# Edits to a Nanobody Against a YneB Family Resolvase-like Protein

The target is a YneB family resolvase-like protein from Bacillales; the sequence shown may be one domain of it.

Target sequence: MNAIIYARVSTVKEEQETSLKRQEEELLALAAMHKMNVVKVIKEKASGYDLDRDGVFEMLAALKEESIDAVLIQDETRLGRGQAKIALLHCLFKENVKVYSVFHRGELELSEADEMVIERV

Starting nanobody, numbered sequentially along the chain: QVQLQESGGGLVQPGGSLRLSCAASGSVSNILYMGWYRQPPGKQREWVATIYSKGFITYADSVKGRFAISRDNAKNTVYLQMNDLKPEDTAVYYCNADVDMEESWGQGTQVTVSS

This is the structural model for those sequences.
Amino acid sequence: MNAIIYARVSTVKEEQETSLKRQEEELLALAAMHKMNVVKVIKEKASGYDLDRDGVFEMLAALKEESIDAVLIQDETRLGRGQAKIALLHCLFKENVKVYSVFHRGELELSEADEMVIERV
Amino acid sequence: QVQLQESGGGLVQPGGSLRLSCAASGSVSNILYMGWYRQPPGKQREWVATIYSKGFITYADSVKGRFAISRDNAKNTVYLQMNDLKPEDTAVYYCNADVDMEESWGQGTQVTVSS
């Protein structure tokens, strides 16, 4: 099972560098727990309010270039906020890419309403 | 609007133990995680341990097996039990918490491991 690790923080402060390193370590451990092969690690400092971010472009490019089965995140807010989050989740759903989170220790758990929106977008 | 207050730092000999506490107050509902970071003299702040609201715990490799993080939900307090302390564990230890996608930090508590 091939995976991408994606870590994001919303500021450029020095404290956020340690948060990115923490996320990477936790996500590598999550990948090992689920016997995944990590093919790419993406770390970025960017706002989650829109999809126009280098890390998202890098993720989507990797989905086209590699056989990717999963994206690993700390929690759903790492993908983004509001419509940006939903749009990115929709893209992953359409590519049959599962989302795993540290918070859930497994597949991301979404409400039934959120699942319907993501699948129907 | 989470306020964090660390305590329990001090001077200890190599091989000794300390227990740090971090009390959270204010808007403490919806805390996603609490954790500990440290800043050694002249170095950048580094991650130590995290406890998620569902109870999942993660450690930095450098402290695995020596440090234990725990939480008392009734007191909204997180603890870091530090055993087999080494001189390289000398640092200011900071508590943090993530509430509604915003991280809050305490003021720090000094831990010094020296003969």

The structures and binding effects described here are computed predictions; none has been measured.

## 1. Tyr33Ser

What is modeled first is Tyr33Ser, in CDR1 of the binder, and it appears to impair binding to the target. In the starting design, the first reference, Tyr33 packs against the target's helical Arg22 and hydrogen-bonds to it. The model cannot place Ser33 with confidence, so neither contact can be counted on. The likely reason is size: serine is polar but too small to replace the broad tyrosine surface. The reference keeps Tyr33.

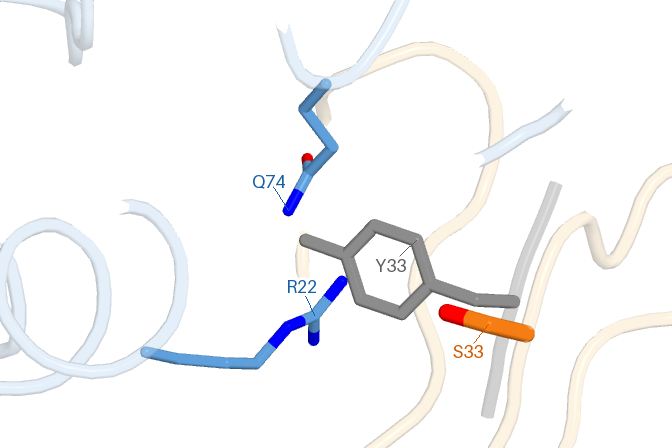
Close-up of Tyr33Ser near target residues Arg22 and Gln74, with the old side chain gray, the new one orange and the target blue. Dashes in these pictures mark polar contacts in a single prediction; the text follows the consensus of the predictions, so the two can differ.

## 2. Tyr33Gly

The effect of Tyr33Gly on predicted target engagement is a reduction relative to the reference. The edit removes the whole side chain at the same CDR1 position, and with it the packing and the hydrogen bond to the target's Arg22. Gly33 itself has no reliably modeled position. As with serine, the loss probably reflects missing side-chain surface beside Arg22. Tyr33 stays in the reference.

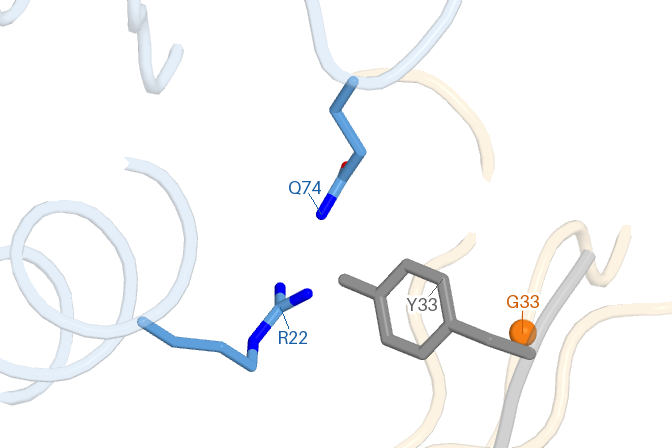
Close-up of Tyr33Gly, with target residues Arg22 and Gln74 drawn.

## 3. Glu103Met

Introduced into this binder, Glu103Met is a neutral change for predicted binding. Glu103, in CDR3, forms a salt bridge with the target's Arg22. Methionine has no charge to offer and makes only slight contact with the target's Glu15 and Ser19. Elsewhere in CDR3, however, Asp98 gains a salt bridge with Arg78, while Asp100 gains one with Arg81 and a hydrogen bond from its backbone to the same residue. These gains may offset the lost charge pair. The mutant is not carried forward, and Glu103 remains.

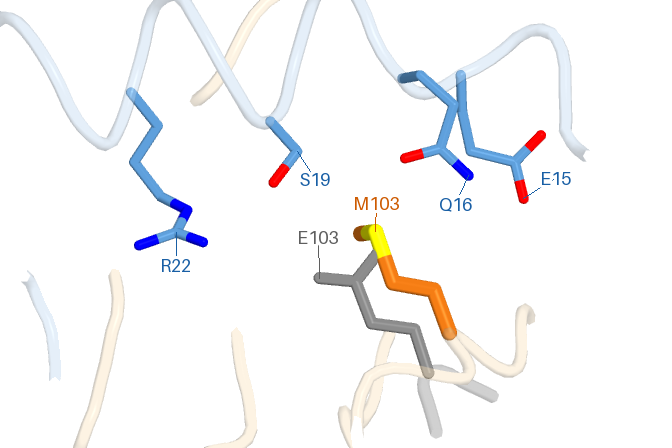
Close-up of Glu103Met, with target residues Glu15, Gln16, Ser19 and Arg22 drawn.

## 4. Thr58Lys

What is modeled in this case is Thr58Lys, in CDR2, and it appears to impair binding to the target. Thr58 packs on the target's helical Glu26 and hydrogen-bonds to it. Lysine carries the charge opposite to glutamate's, so a salt bridge might be imagined, but the model gives Lys58 no dependable placement. Opposite charge alone evidently does not make up for the small, polar threonine in this prediction. The reference keeps Thr58.

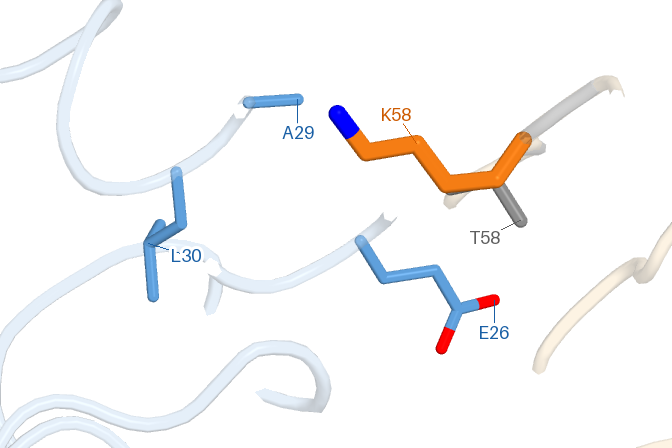
Close-up of Thr58Lys, the mutant laid onto the earlier design's pose, with target residues Glu26, Ala29 and Leu30 drawn.

## 5. Asp100Gln

The effect of Asp100Gln on predicted target engagement is a reduction relative to the reference. Asp100 sits in CDR3, where it makes only marginal contact with the target's Arg81. Glutamine is polar but uncharged, and its position in the mutant is uncertain. Losing a negative charge near an arginine is a plausible cause, though so slight a starting contact leaves the result only partly explained. Asp100 is retained.

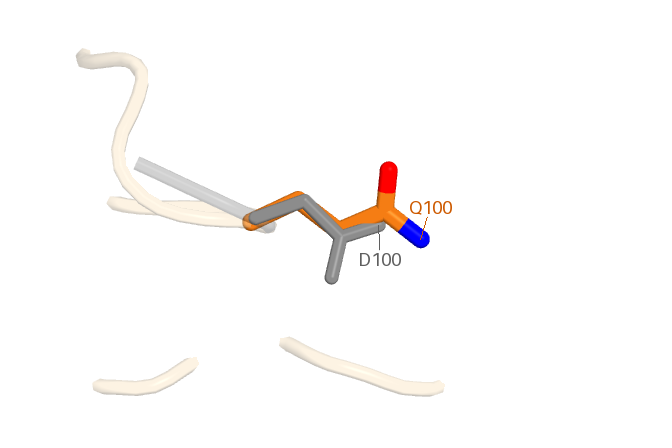
Close-up of Asp100Gln; no target residue lies close enough to be drawn.

## 6. Phe56Gly

Introduced into this binder, Phe56Gly is an improvement for predicted binding. Phe56, in CDR2, packs on the target's Val102 and Arg105. Gly56 keeps only a faint contact with Arg105, and the salt bridge between the binder's Glu103 and the target's Arg22 also disappears. On contacts alone this would look like a loss, so they do not explain the gain. The prediction suggests only that the aromatic ring is not needed here. Phe56Gly is carried forward into the new reference.

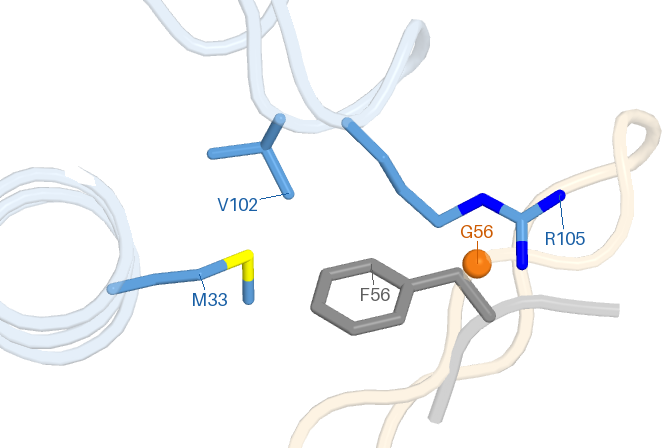
Close-up of Phe56Gly, with target residues Met33, Val102 and Arg105 drawn.

## 7. Thr58Leu

What is modeled in this case is Thr58Leu, on the reference containing Gly56, and it appears to impair binding to the target by a large margin. Thr58 again starts with packing and a hydrogen bond to the target's Glu26. Leucine is larger but nonpolar, so it cannot supply that hydrogen bond, and its modeled position is not trustworthy. A greasy side chain facing a charged glutamate is a likely mismatch. The reference keeps Thr58.

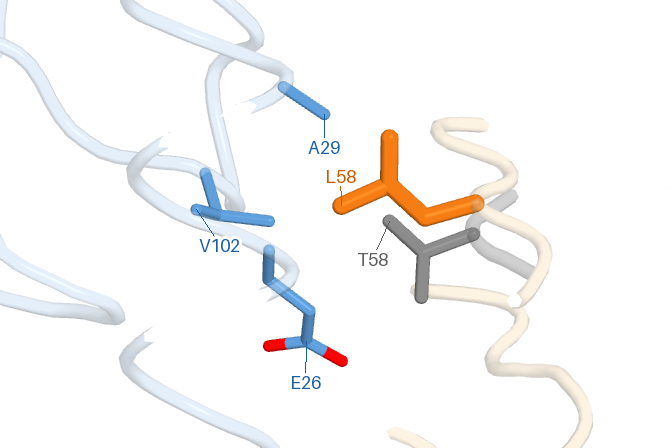
Close-up of Thr58Leu, with target residues Glu26, Ala29 and Val102 drawn.

## 8. Asp98Glu

The effect of Asp98Glu on predicted target engagement is an improvement relative to the reference. Asp98, in CDR3, has no steady contact with the target in the current model. Glu98 forms a salt bridge with the target's helical Arg78. Both side chains are negatively charged, but glutamate is longer, which probably helps it reach the arginine. Asp98Glu joins Phe56Gly in the reference.

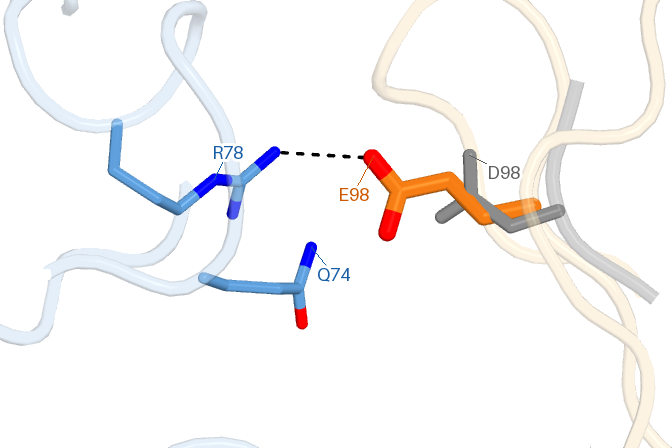
Close-up of Asp98Glu, with target residues Gln74 and Arg78 drawn.

## 9. Thr58Leu, on the updated reference

Introduced into this binder, now carrying Gly56 and Glu98, Thr58Leu is a large setback for predicted binding. This time Leu58 is placed, packing on the target's Glu26 and Val102. Two contacts appear elsewhere: Thr50 hydrogen-bonds to Glu26, and Met101 packs on Arg78. Even so, the hydrogen bond from position 58 to Glu26 is gone, and its loss may outweigh the added nonpolar packing. Thr58 remains in the reference.

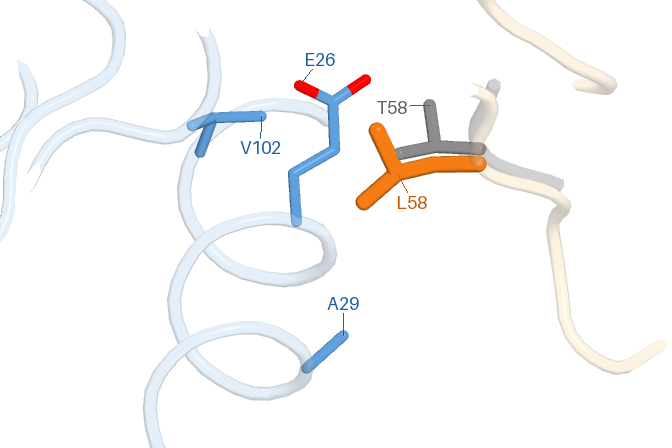
Close-up of Thr58Leu on the updated reference, with target residues Glu26, Ala29 and Val102 drawn.

## 10. Thr50Glu

What is modeled in this case is Thr50Glu, in CDR2, and it appears to impair binding to the target severely. Thr50 lies at the edge of contact with the target's Arg22 and Glu26. The new glutamate could in principle attract Arg22, but it also brings a negative charge toward Glu26, and its position is not modeled with confidence. Repulsion from Glu26 is one possible reason. The reference retains Thr50.

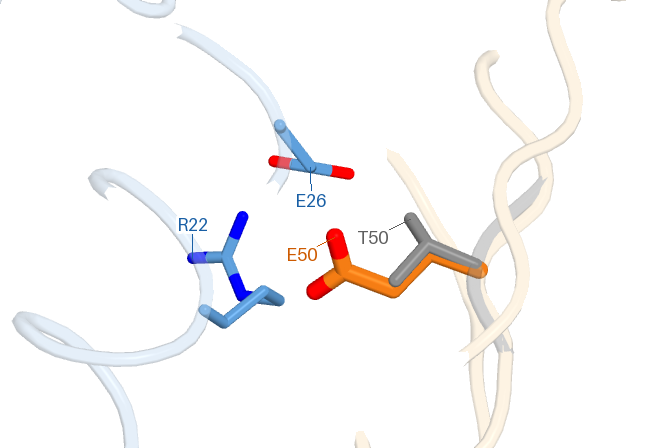
Close-up of Thr50Glu, the mutant laid onto the earlier design's pose, with target residues Arg22 and Glu26 drawn.

## 11. Tyr33Gly, on the updated reference

The effect of Tyr33Gly on predicted target engagement is a large reduction relative to the reference, which now carries Gly56 and Glu98. Tyr33 still packs on the target's Arg22 and hydrogen-bonds to it, and glycine again has no side chain with which to do either. Its modeled position remains unsettled. The missing surface against Arg22 is again the simplest explanation. Tyr33 is kept.

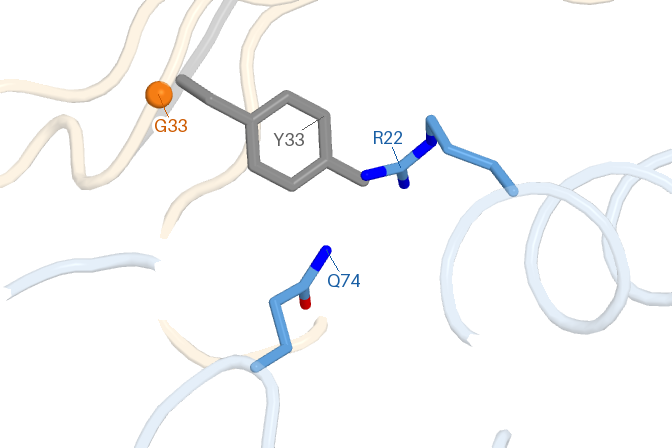
Close-up of Tyr33Gly on the updated reference, with target residues Arg22 and Gln74 drawn.

## 12. Tyr52Leu

Introduced into this binder, Tyr52Leu is a large setback for predicted binding. Tyr52, in CDR2, hydrogen-bonds to the target's Arg22 and Glu26 and packs on Glu26, Gln74, Val102 and Phe103. Leucine is nonpolar and lacks an aromatic ring; the model offers no firm placement for it. The probable cause is that it cannot combine polar and aromatic contacts as tyrosine does. Tyr52 stays.

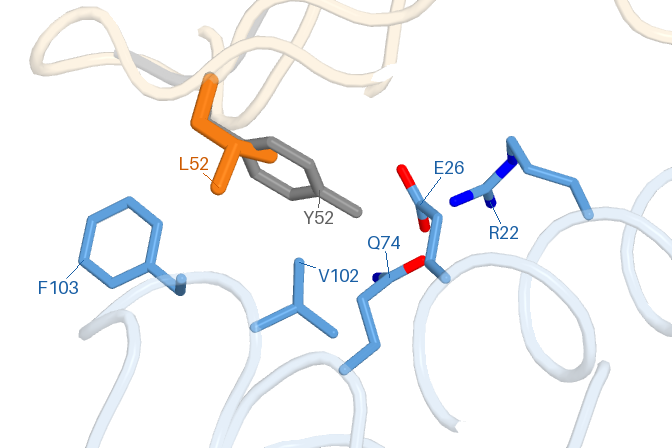
Close-up of Tyr52Leu, the mutant laid onto the earlier design's pose, with target residues Arg22, Glu26, Gln74, Val102 and Phe103 drawn.

## 13. Tyr33Arg

What is modeled in this case is Tyr33Arg, and it appears to enhance binding to the target by a large margin. Arg33 keeps the packing on the target's Arg22 but loses the hydrogen bond, and it places a positive charge near both Arg22 and Arg78. Elsewhere, hydrogen bonds appear from Thr50 to Glu26, from Glu98 to Gln74 and from the backbone of Asp100 to Arg81. These may contribute, but the contacts at position 33 do not by themselves explain the gain. Tyr33Arg is carried forward with Gly56 and Glu98.

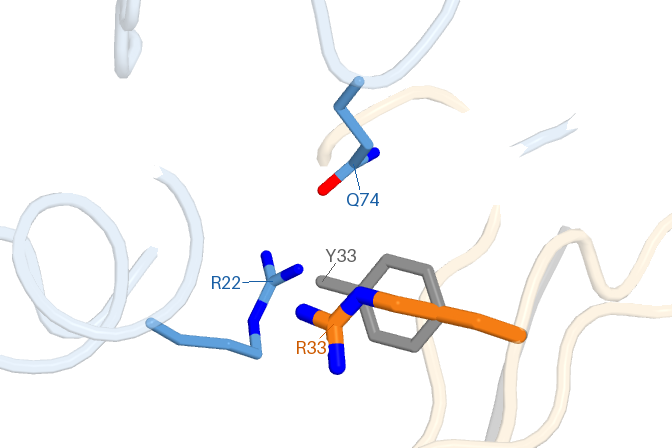
Close-up of Tyr33Arg, with target residues Arg22 and Gln74 drawn.

## 14. Leu32Thr

The effect of Leu32Thr on predicted target engagement is a reduction relative to the reference. Leu32, in CDR1, packs on the target's Asp75 and Phe103. Thr32 still packs on Phe103 but no longer on Asp75. Threonine is smaller and more polar, so it probably makes a poorer partner for the aromatic ring of Phe103. The reference keeps Leu32.

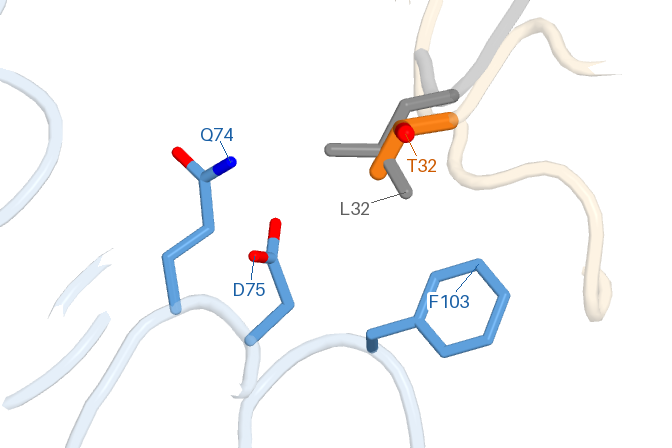
Close-up of Leu32Thr, with target residues Gln74, Asp75 and Phe103 drawn.

## 15. Met101His

Introduced into this binder, Met101His is a setback for predicted binding. Met101, in CDR3, packs on the target's Arg8, Val9, Ser10, Thr77 and Arg78. His101 packs only on Thr77 and Arg81, though its backbone gains a hydrogen bond to Lys13. Nearby, Asp100 loses both its salt bridge and its backbone hydrogen bond to Arg81. The more polar histidine probably replaces methionine's nonpolar packing poorly. Met101 is retained.

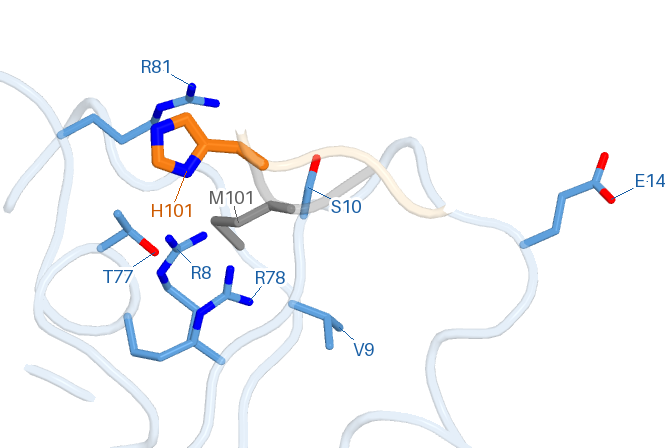
Close-up of Met101His, with target residues Arg8, Val9, Ser10, Glu14, Thr77, Arg78 and Arg81 drawn.

## 16. Glu98Asp

What is modeled in this case is Glu98Asp, which restores the original CDR3 residue, and it appears to impair binding to the target severely. Glu98 forms salt bridges with the target's Arg22 and Arg78 and hydrogen-bonds to Gln74, despite like charges nearby on Glu14 and Asp75. Asp98 keeps only the Arg78 salt bridge, and Met101 loses its packing on Val9. The shorter acid probably cannot span the same set of partners. The reference keeps Glu98.

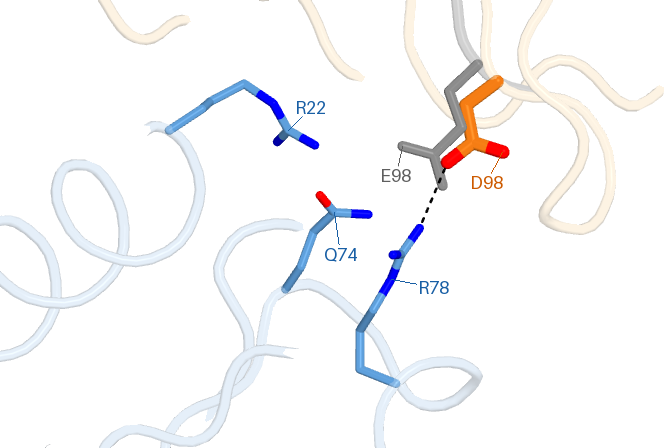
Close-up of Glu98Asp, with target residues Arg22, Gln74 and Arg78 drawn.

## The final design

The overall best design combines Phe56Gly, Asp98Glu and Tyr33Arg, and is predicted to bind far better than the starting nanobody.

Final nanobody sequence: QVQLQESGGGLVQPGGSLRLSCAASGSVSNILRMGWYRQPPGKQREWVATIYSKGGITYADSVKGRFAISRDNAKNTVYLQMNDLKPEDTAVYYCNAEVDMEESWGQGTQVTVSS

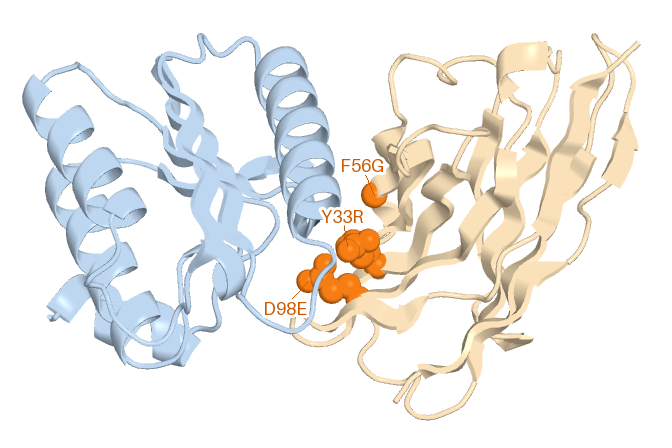
The whole final complex, with the target pale blue, the binder pale orange and the side chains that differ from the start shown as orange spheres.

## What this target wants from a binder

The predictions favor a binder that treats the target's Arg22 and Glu26 as a polar center. At position 52, they favor tyrosine, which reaches both residues and also packs on Val102 and Phe103; leucine is a poor substitute. At position 58, they favor a small, polar threonine beside Glu26, over either lysine or leucine. Thr50 is best left alone, since glutamate there is predicted to be costly.

Position 33 calls for a large side chain that packs on Arg22. Arginine is favored over tyrosine, and both over glycine or serine, although arginine's advantage is not fully explained.

In CDR3, a negative charge suits the arginines at 22, 78 and 81. Glutamate is favored over aspartate at position 98, and aspartate over glutamine at 100. Position 103 is more forgiving: methionine was predicted to match glutamate there, though only in the starting design.

Nonpolar side chains have their own places: leucine at 32, against Phe103, and methionine at 101, across Val9 and Thr77. More polar replacements are predicted to weaken both. Position 56 needs no bulk, as glycine is favored over phenylalanine.

The things to avoid, then, are small residues at 33, nonpolar ones at 52 and 58, and a shortened acid at 98.